# A nanobody against the acyl carrier protein of Corticibacter populi

Target acyl carrier protein: MTHEQQIRLIAAETMGVPVSEVSDDTQITDWRHMTIINDETCIALQINISASDAAQCRTVGDYIALVRGKR

Starting nanobody: DVQLVESGGGSVQAGGSLRLSCAASGRTSSTRIMAWFRQAPGKEREFVVAIHRLVGSASYADSVKGRFTISVDNAKDTVYLQMNSLKPEDTAVYYCAARDFRGRSRGEWDYWGLGTQVTVSS

Predicted starting complex, target first:
Amino acid sequence: MTHEQQIRLIAAETMGVPVSEVSDDTQITDWRHMTIINDETCIALQINISASDAAQCRTVGDYIALVRGKR
Amino acid sequence: DVQLVESGGGSVQAGGSLRLSCAASGRTSSTRIMAWFRQAPGKEREFVVAIHRLVGSASYADSVKGRFTISVDNAKDTVYLQMNSLKPEDTAVYYCAARDFRGRSRGEWDYWGLGTQVTVSS
């Protein structure tokens, strides 16, 4: 499972939607969801992304791009 | 709520192996992250490993990387810690922990087991 696939699965489960419905344009409008997605992604991928950096993301695609830049 | 029960602790000589289990019960669907911590006498509790049960990826402390392997059986809500090449420095009480994603915004651990003793003698 790629990092992108892991992120989409974490996001889908957190937002309560099927992963097949998650695209780069999928909105993360609830700040609590973004917090959980970032916390779990950082553990799963062994990376460190601050809550403030994660909070700048509006979509799943934004967050994936942020993760790619942090590696 | 969630209950965590560790098992598999014991005594072993240096170089030996042990396998710990942590069985979760209750409302386990909200606990996607589970971890092992350990505490030796007179020391602070330290992180050993965490696993994301949904994606199957894990993060290891440097001190155990390459020697310890975490795995999960989601049908049984159980995580396992295979500990190989054990050293006296691994002697500790090992605790299972889990994170509940509902309403959490920090890296806090919501549920803890009572621990299982691992003793490694030279």

The site is mostly helical. It combines the target's acidic E13, D39 and E40 with nonpolar residues such as L9, I10, I43 and A44. Numbering is sequential along each chain and follows no antibody scheme. All structures and effects on binding described here are computed, not measured. Each trial alters the running best, initially the starting nanobody, and is compared with it.

Trial 1. G107N replaces a CDR3 glycine that only grazes target D39. The substitution is predicted to be neutral and is not retained. N107 finds no lasting partner, which suggests that this position contributes little.

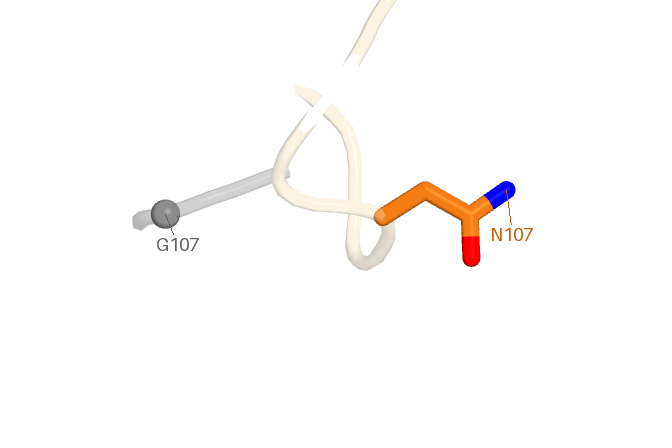
G107N, with no target residue near enough to draw; close-ups show old side chains in gray, new ones in orange and target residues in blue. These views use one predicted model apiece and draw its polar contacts as dashes; the discussion ignores those that don't recur across predictions.

Trial 2. I33E/L54H/V55T changes CDR1 I33, which lies against target E40 and I43, and CDR2 L54 and V55, which together cover target M1, Q6, L9, I10 and E13. The predicted loss is large, with no reliable pose, and the variant is dropped. A carboxylate near target E40 and weaker nonpolar packing are both plausible causes.

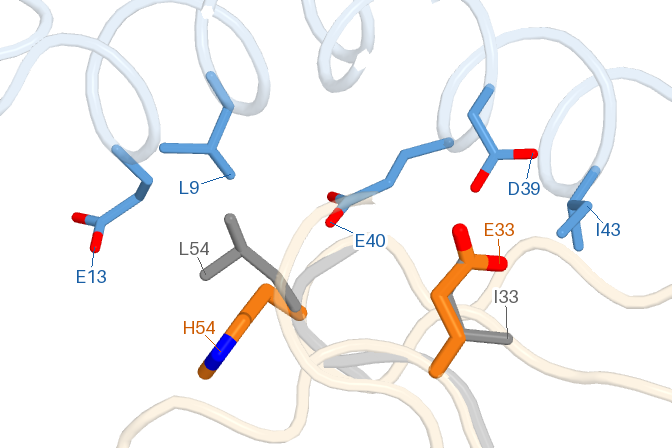
I33E/L54H with target L9, E13, D39, E40 and I43.

Trial 3. R32H replaces the CDR1 arginine that forms a salt bridge with target E40 and a hydrogen bond with target T14. Predicted affinity decreases sharply, so the arginine stays. The variant cannot be placed with confidence, but a shorter, mostly uncharged histidine is probably a poor partner for the carboxylate.

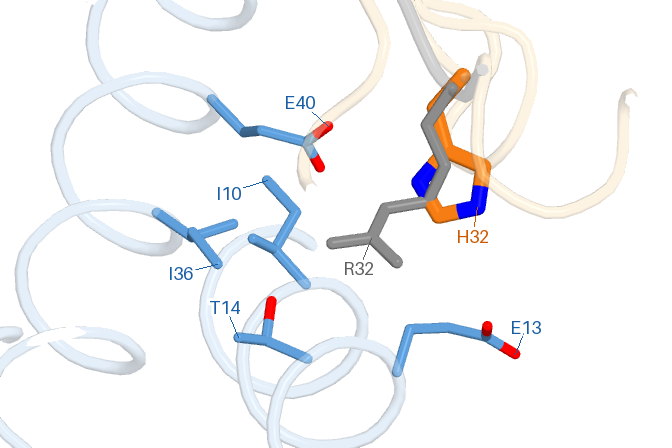
R32H with target I10, E13, T14, I36 and E40.

Trial 4. H52T/S57F/R104F alters CDR2 and CDR3. H52 contacts target I10 and A44 and hydrogen-bonds to E40, S57 hydrogen-bonds to target Q6 and touches A44, and R104 brushes target I36. The predicted gain is large, and the variant becomes the running best.

In a shifted pose, F57 spreads over target M1, Q6, L9, I10 and A44, T52 meets target E40 and I43, and F104 has no stable contact. Binder R32 loses its bond to T14 but reaches target I36 and E13. Burial of the new ring is a likely contributor, although the substitutions are not tested separately.

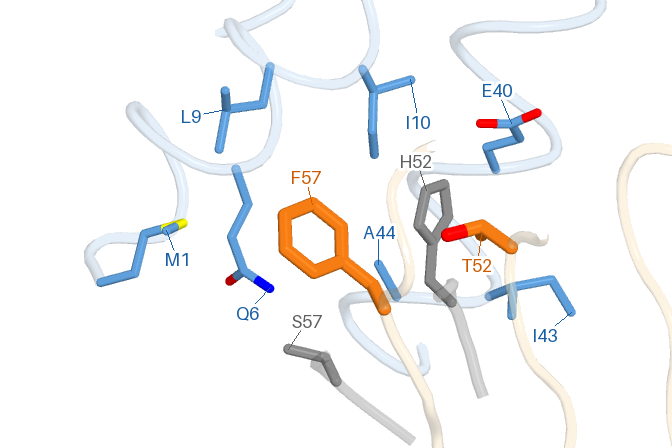
H52T/S57F with target M1, Q6, L9, I10, E40, I43 and A44.

Trial 5. T52D/F57K/S59G lies within CDR2. T52 rests on target E40 and I43, F57 covers the patch around target I10, and S59 touches target Q46 and hydrogen-bonds to the backbone of I43. The set is predicted to be strongly deleterious and is discarded without a dependable pose. Repulsion from E40, a charge on the nonpolar patch and the missing hydroxyl could each contribute.

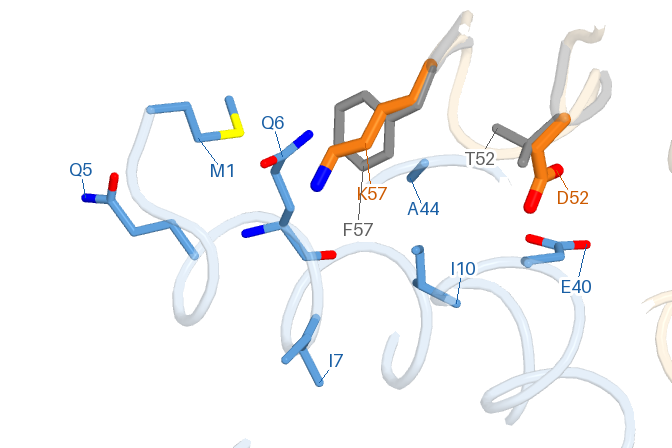
T52D/F57K with target M1, Q5, Q6, I7, I10, E40 and A44.

Trial 6. R32L/V55D/F57E removes the arginine bridging target E13 and E40, the valine against target I10 and E13, and the ring on the neighboring patch. The predicted effect is strongly negative, and none is kept. The pose is uncertain, but losing a positive charge and adding two negative ones probably suits this acidic surface badly.

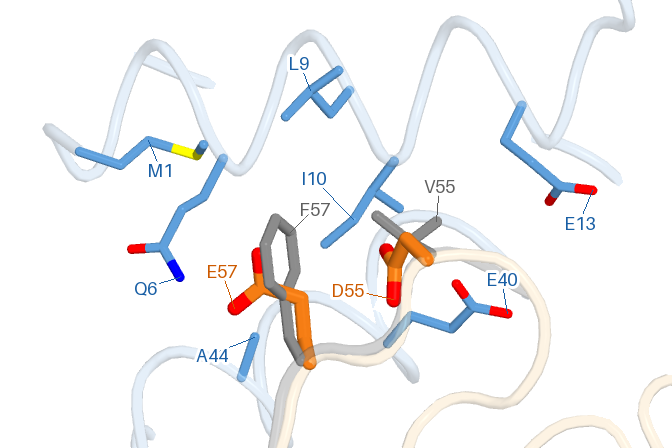
V55D/F57E with target M1, Q6, L9, I10, E13, E40 and A44.

Trial 7. R99Y/F101Y/R102Y puts tyrosines into CDR3, where R99 pairs with target D39, F101 touches target I36 and R102 has no persistent partner. A large predicted loss leaves the running best unchanged. No trustworthy pose emerges, and removal of the D39 salt bridge is one possible explanation.

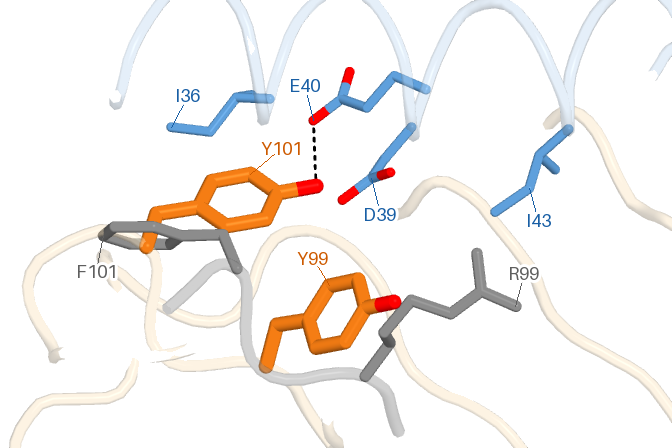
R99Y/F101Y with target I36, D39, E40 and I43.

Trial 8. R99F changes only the arginine paired with target D39. It is predicted to be highly damaging, with no reliable pose, and is rejected. An uncharged ring cannot form the salt bridge, so position 99 probably needs its charge and may alone account for the preceding result.

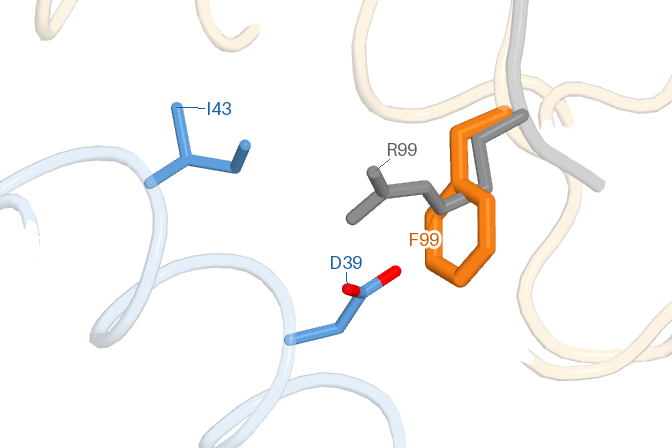
R99F with target D39 and I43.

Trial 9. F57V/S59W/R106V replaces the ring over target I10 and the residues that hydrogen-bond to the target backbone, S59 at I43 and CDR3 R106 at I49. Predicted affinity decreases steeply, and the set is dropped. The binding geometry is unresolved, but valine offers less covering surface, and both backbone bonds may be lost.

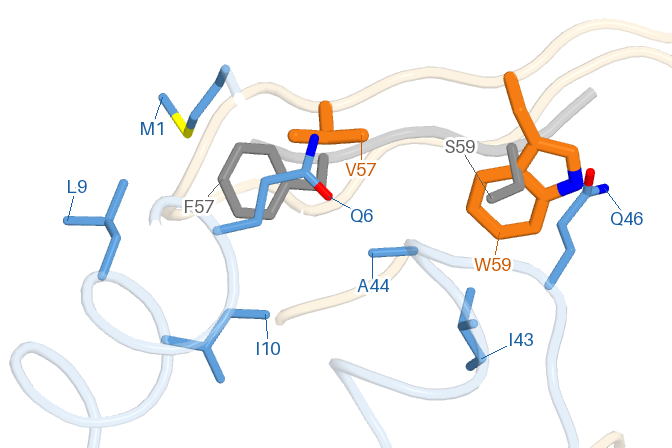
F57V/S59W with target M1, Q6, L9, I10, I43, A44 and Q46.

Trial 10. R32T/I33D/S59T affects the bridges to target E13 and E40, the packing against target D39, E40 and I43, and the bond to the I43 backbone, respectively. The combination is predicted to be strongly deleterious and is not adopted. With no dependable pose, the likeliest explanation is electrostatic, since CDR1 loses a cation and gains an anion beside target carboxylates.

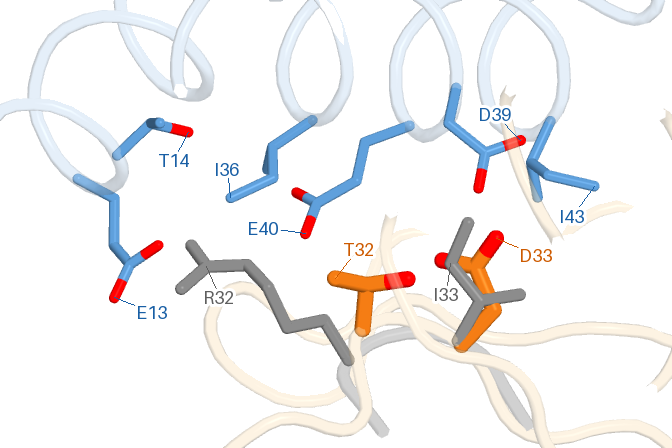
R32T/I33D with target E13, T14, I36, D39, E40 and I43.

Trial 11. L54Y replaces a CDR2 leucine that now touches only target E13. It is predicted to be beneficial and enters the running best. Y54 meets the same residue, so the contacts do not explain the gain, though a broad ring may cover the glutamate better.

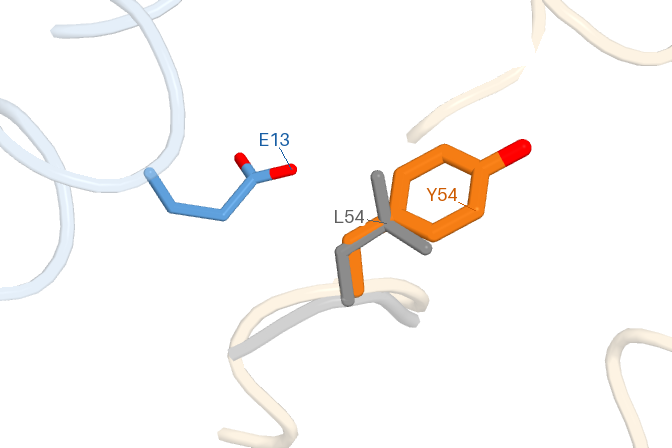
L54Y with target E13.

Trial 12. R32H returns in the new background, where the arginine bridges target E13 and E40 and leans on I36. The predicted effect is negative, though milder than in trial 3, and arginine is retained. H32 keeps the I36 contact and hydrogen-bonds to target D39 and E40. These bonds apparently do not make up for the salt bridges.

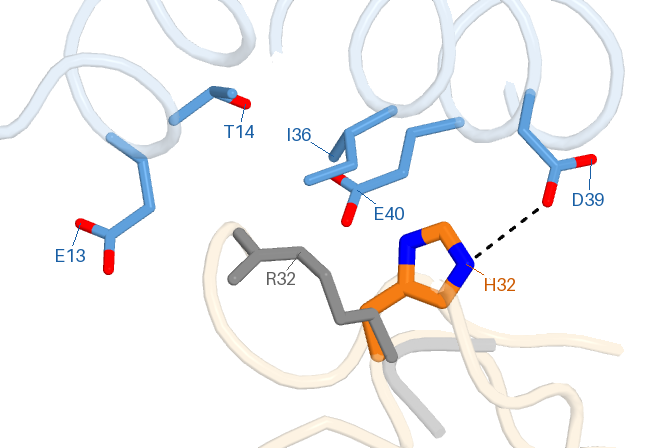
R32H with target E13, T14, I36, D39 and E40.

Trial 13. T52R lengthens the small CDR2 side chain against target E40 and I43. The predicted loss is large, the pose is unreliable, and threonine stays. Despite the nearby acid, there is probably too little room here for arginine.

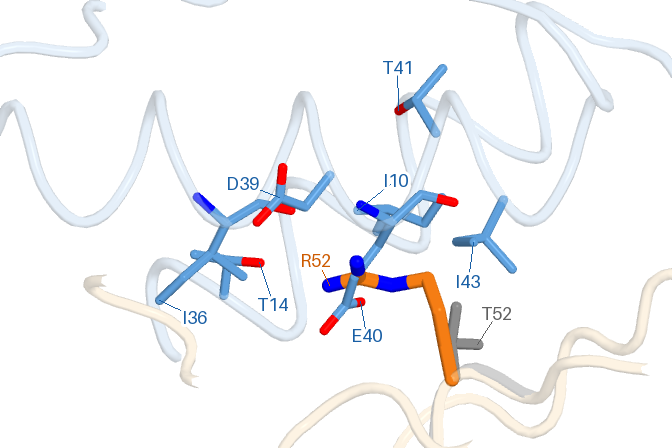
T52R with target I10, T14, I36, D39, E40, T41 and I43.

Trial 14. I33Y/A50L/F57E changes I33, which rests on target D39, E40 and I43, CDR2 A50, which grazes target I43, and F57 over target I10. The set is predicted to be highly damaging and is discarded. No pose is secure, but crowding around I43 and a charge on the nonpolar patch are both possible causes.

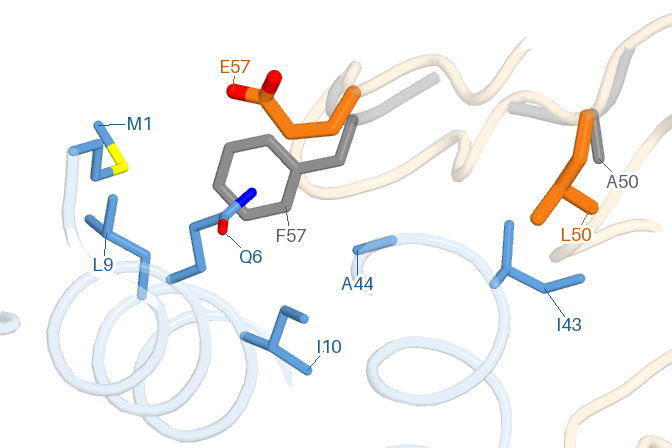
A50L/F57E with target M1, Q6, L9, I10, I43 and A44.

Trial 15. T52K/Y54K/F101W replaces T52 at target E40 and I43, Y54 at target E13, and F101 at the target's own R32 and I36. Predicted affinity decreases greatly, and the running best stands. The variant cannot be positioned reliably, although lysine at 52 may be too long, as arginine seemed to be.

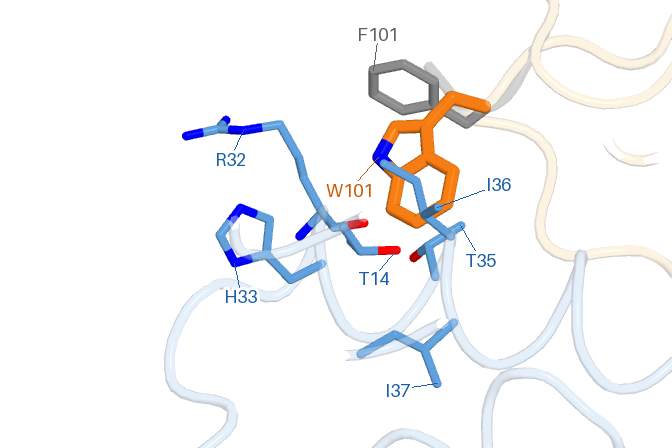
F101W with target T14, R32, H33, T35, I36 and I37.

Trial 16. T52I/V55I/F101I puts isoleucine in place of T52 at target E40 and I43, V55 at target L9, I10 and E13, and F101 at target R32 and I36. The predicted effect is strongly negative, and the set is dropped. The new residues lose touch with target I43, L9 and R32, respectively, and contacts gained elsewhere, including a hydrogen bond from S59 to target Q46, do not compensate. Shape may therefore matter more than hydrophobicity alone.

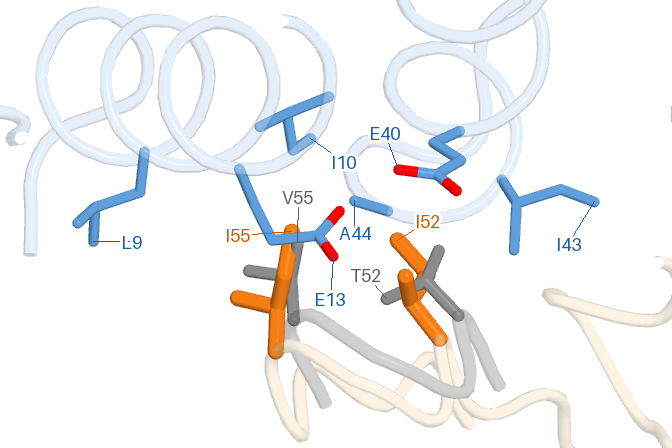
T52I/V55I with target L9, I10, E13, E40, I43 and A44.

Trial 17. T31I/F101P/R102L changes CDR1 T31 and CDR3 R102, neither of which has a lasting contact, and F101, which lies on target R32 and I36. The combination is predicted to be advantageous and is carried forward. L102 settles against target W31, R32, T35 and I36, and P101 touches target I36 and D39. I31 remains unengaged, and T52 loses target I43. The leucine's new packing, perhaps aided by a loop stiffened by proline, is a plausible reason, but no substitution is isolated.

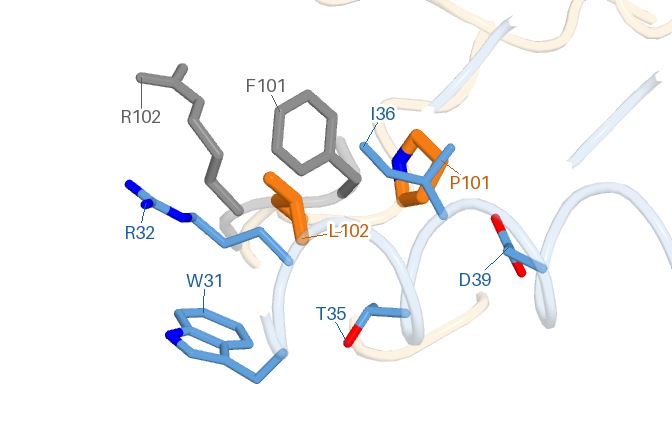
F101P/R102L with target W31, R32, T35, I36 and D39.

The best design overall carries T31I/H52T/L54Y/S57F/F101P/R102L/R104F. Its modelled interface is confident, and its predicted gain over the start is large.

Final nanobody: DVQLVESGGGSVQAGGSLRLSCAASGRTSSIRIMAWFRQAPGKEREFVVAITRYVGFASYADSVKGRFTISVDNAKDTVYLQMNSLKPEDTAVYYCAARDPLGFSRGEWDYWGLGTQVTVSS

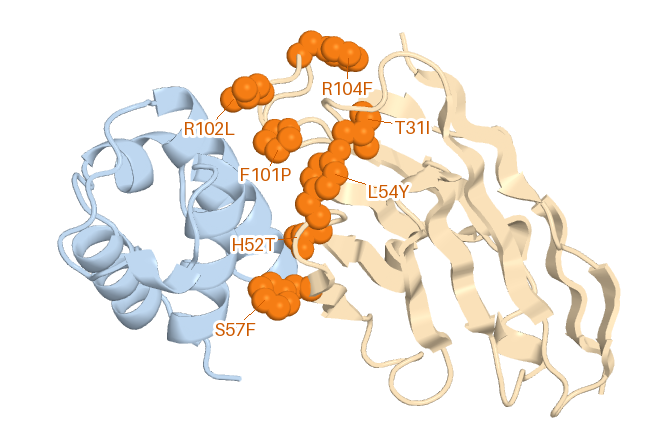
The final complex, with the target in pale blue, the binder in pale orange and side chains that differ from the start as orange spheres.

For this target, the predictions favor arginine at binder position 32, facing target E13 and E40, and at 99, facing target D39. Single substitutions support both, and also favor tyrosine over leucine at 54. Nonpolar packing surrounds these salt bridges, with I33 against target I43, V55 and F57 over target L9 and I10, and P101 and L102 around target I36. Binder S59 hydrogen-bonds to the target backbone at I43. The evidence for these packing and hydrogen-bonding residues comes from combined changes and is less specific.

The predictions also favor a small residue such as threonine at 52, where even a complementary charge fares badly. They argue against replacing either bridging arginine and, with less certainty about individual positions, against acidic side chains at 33, 52, 55 or 57.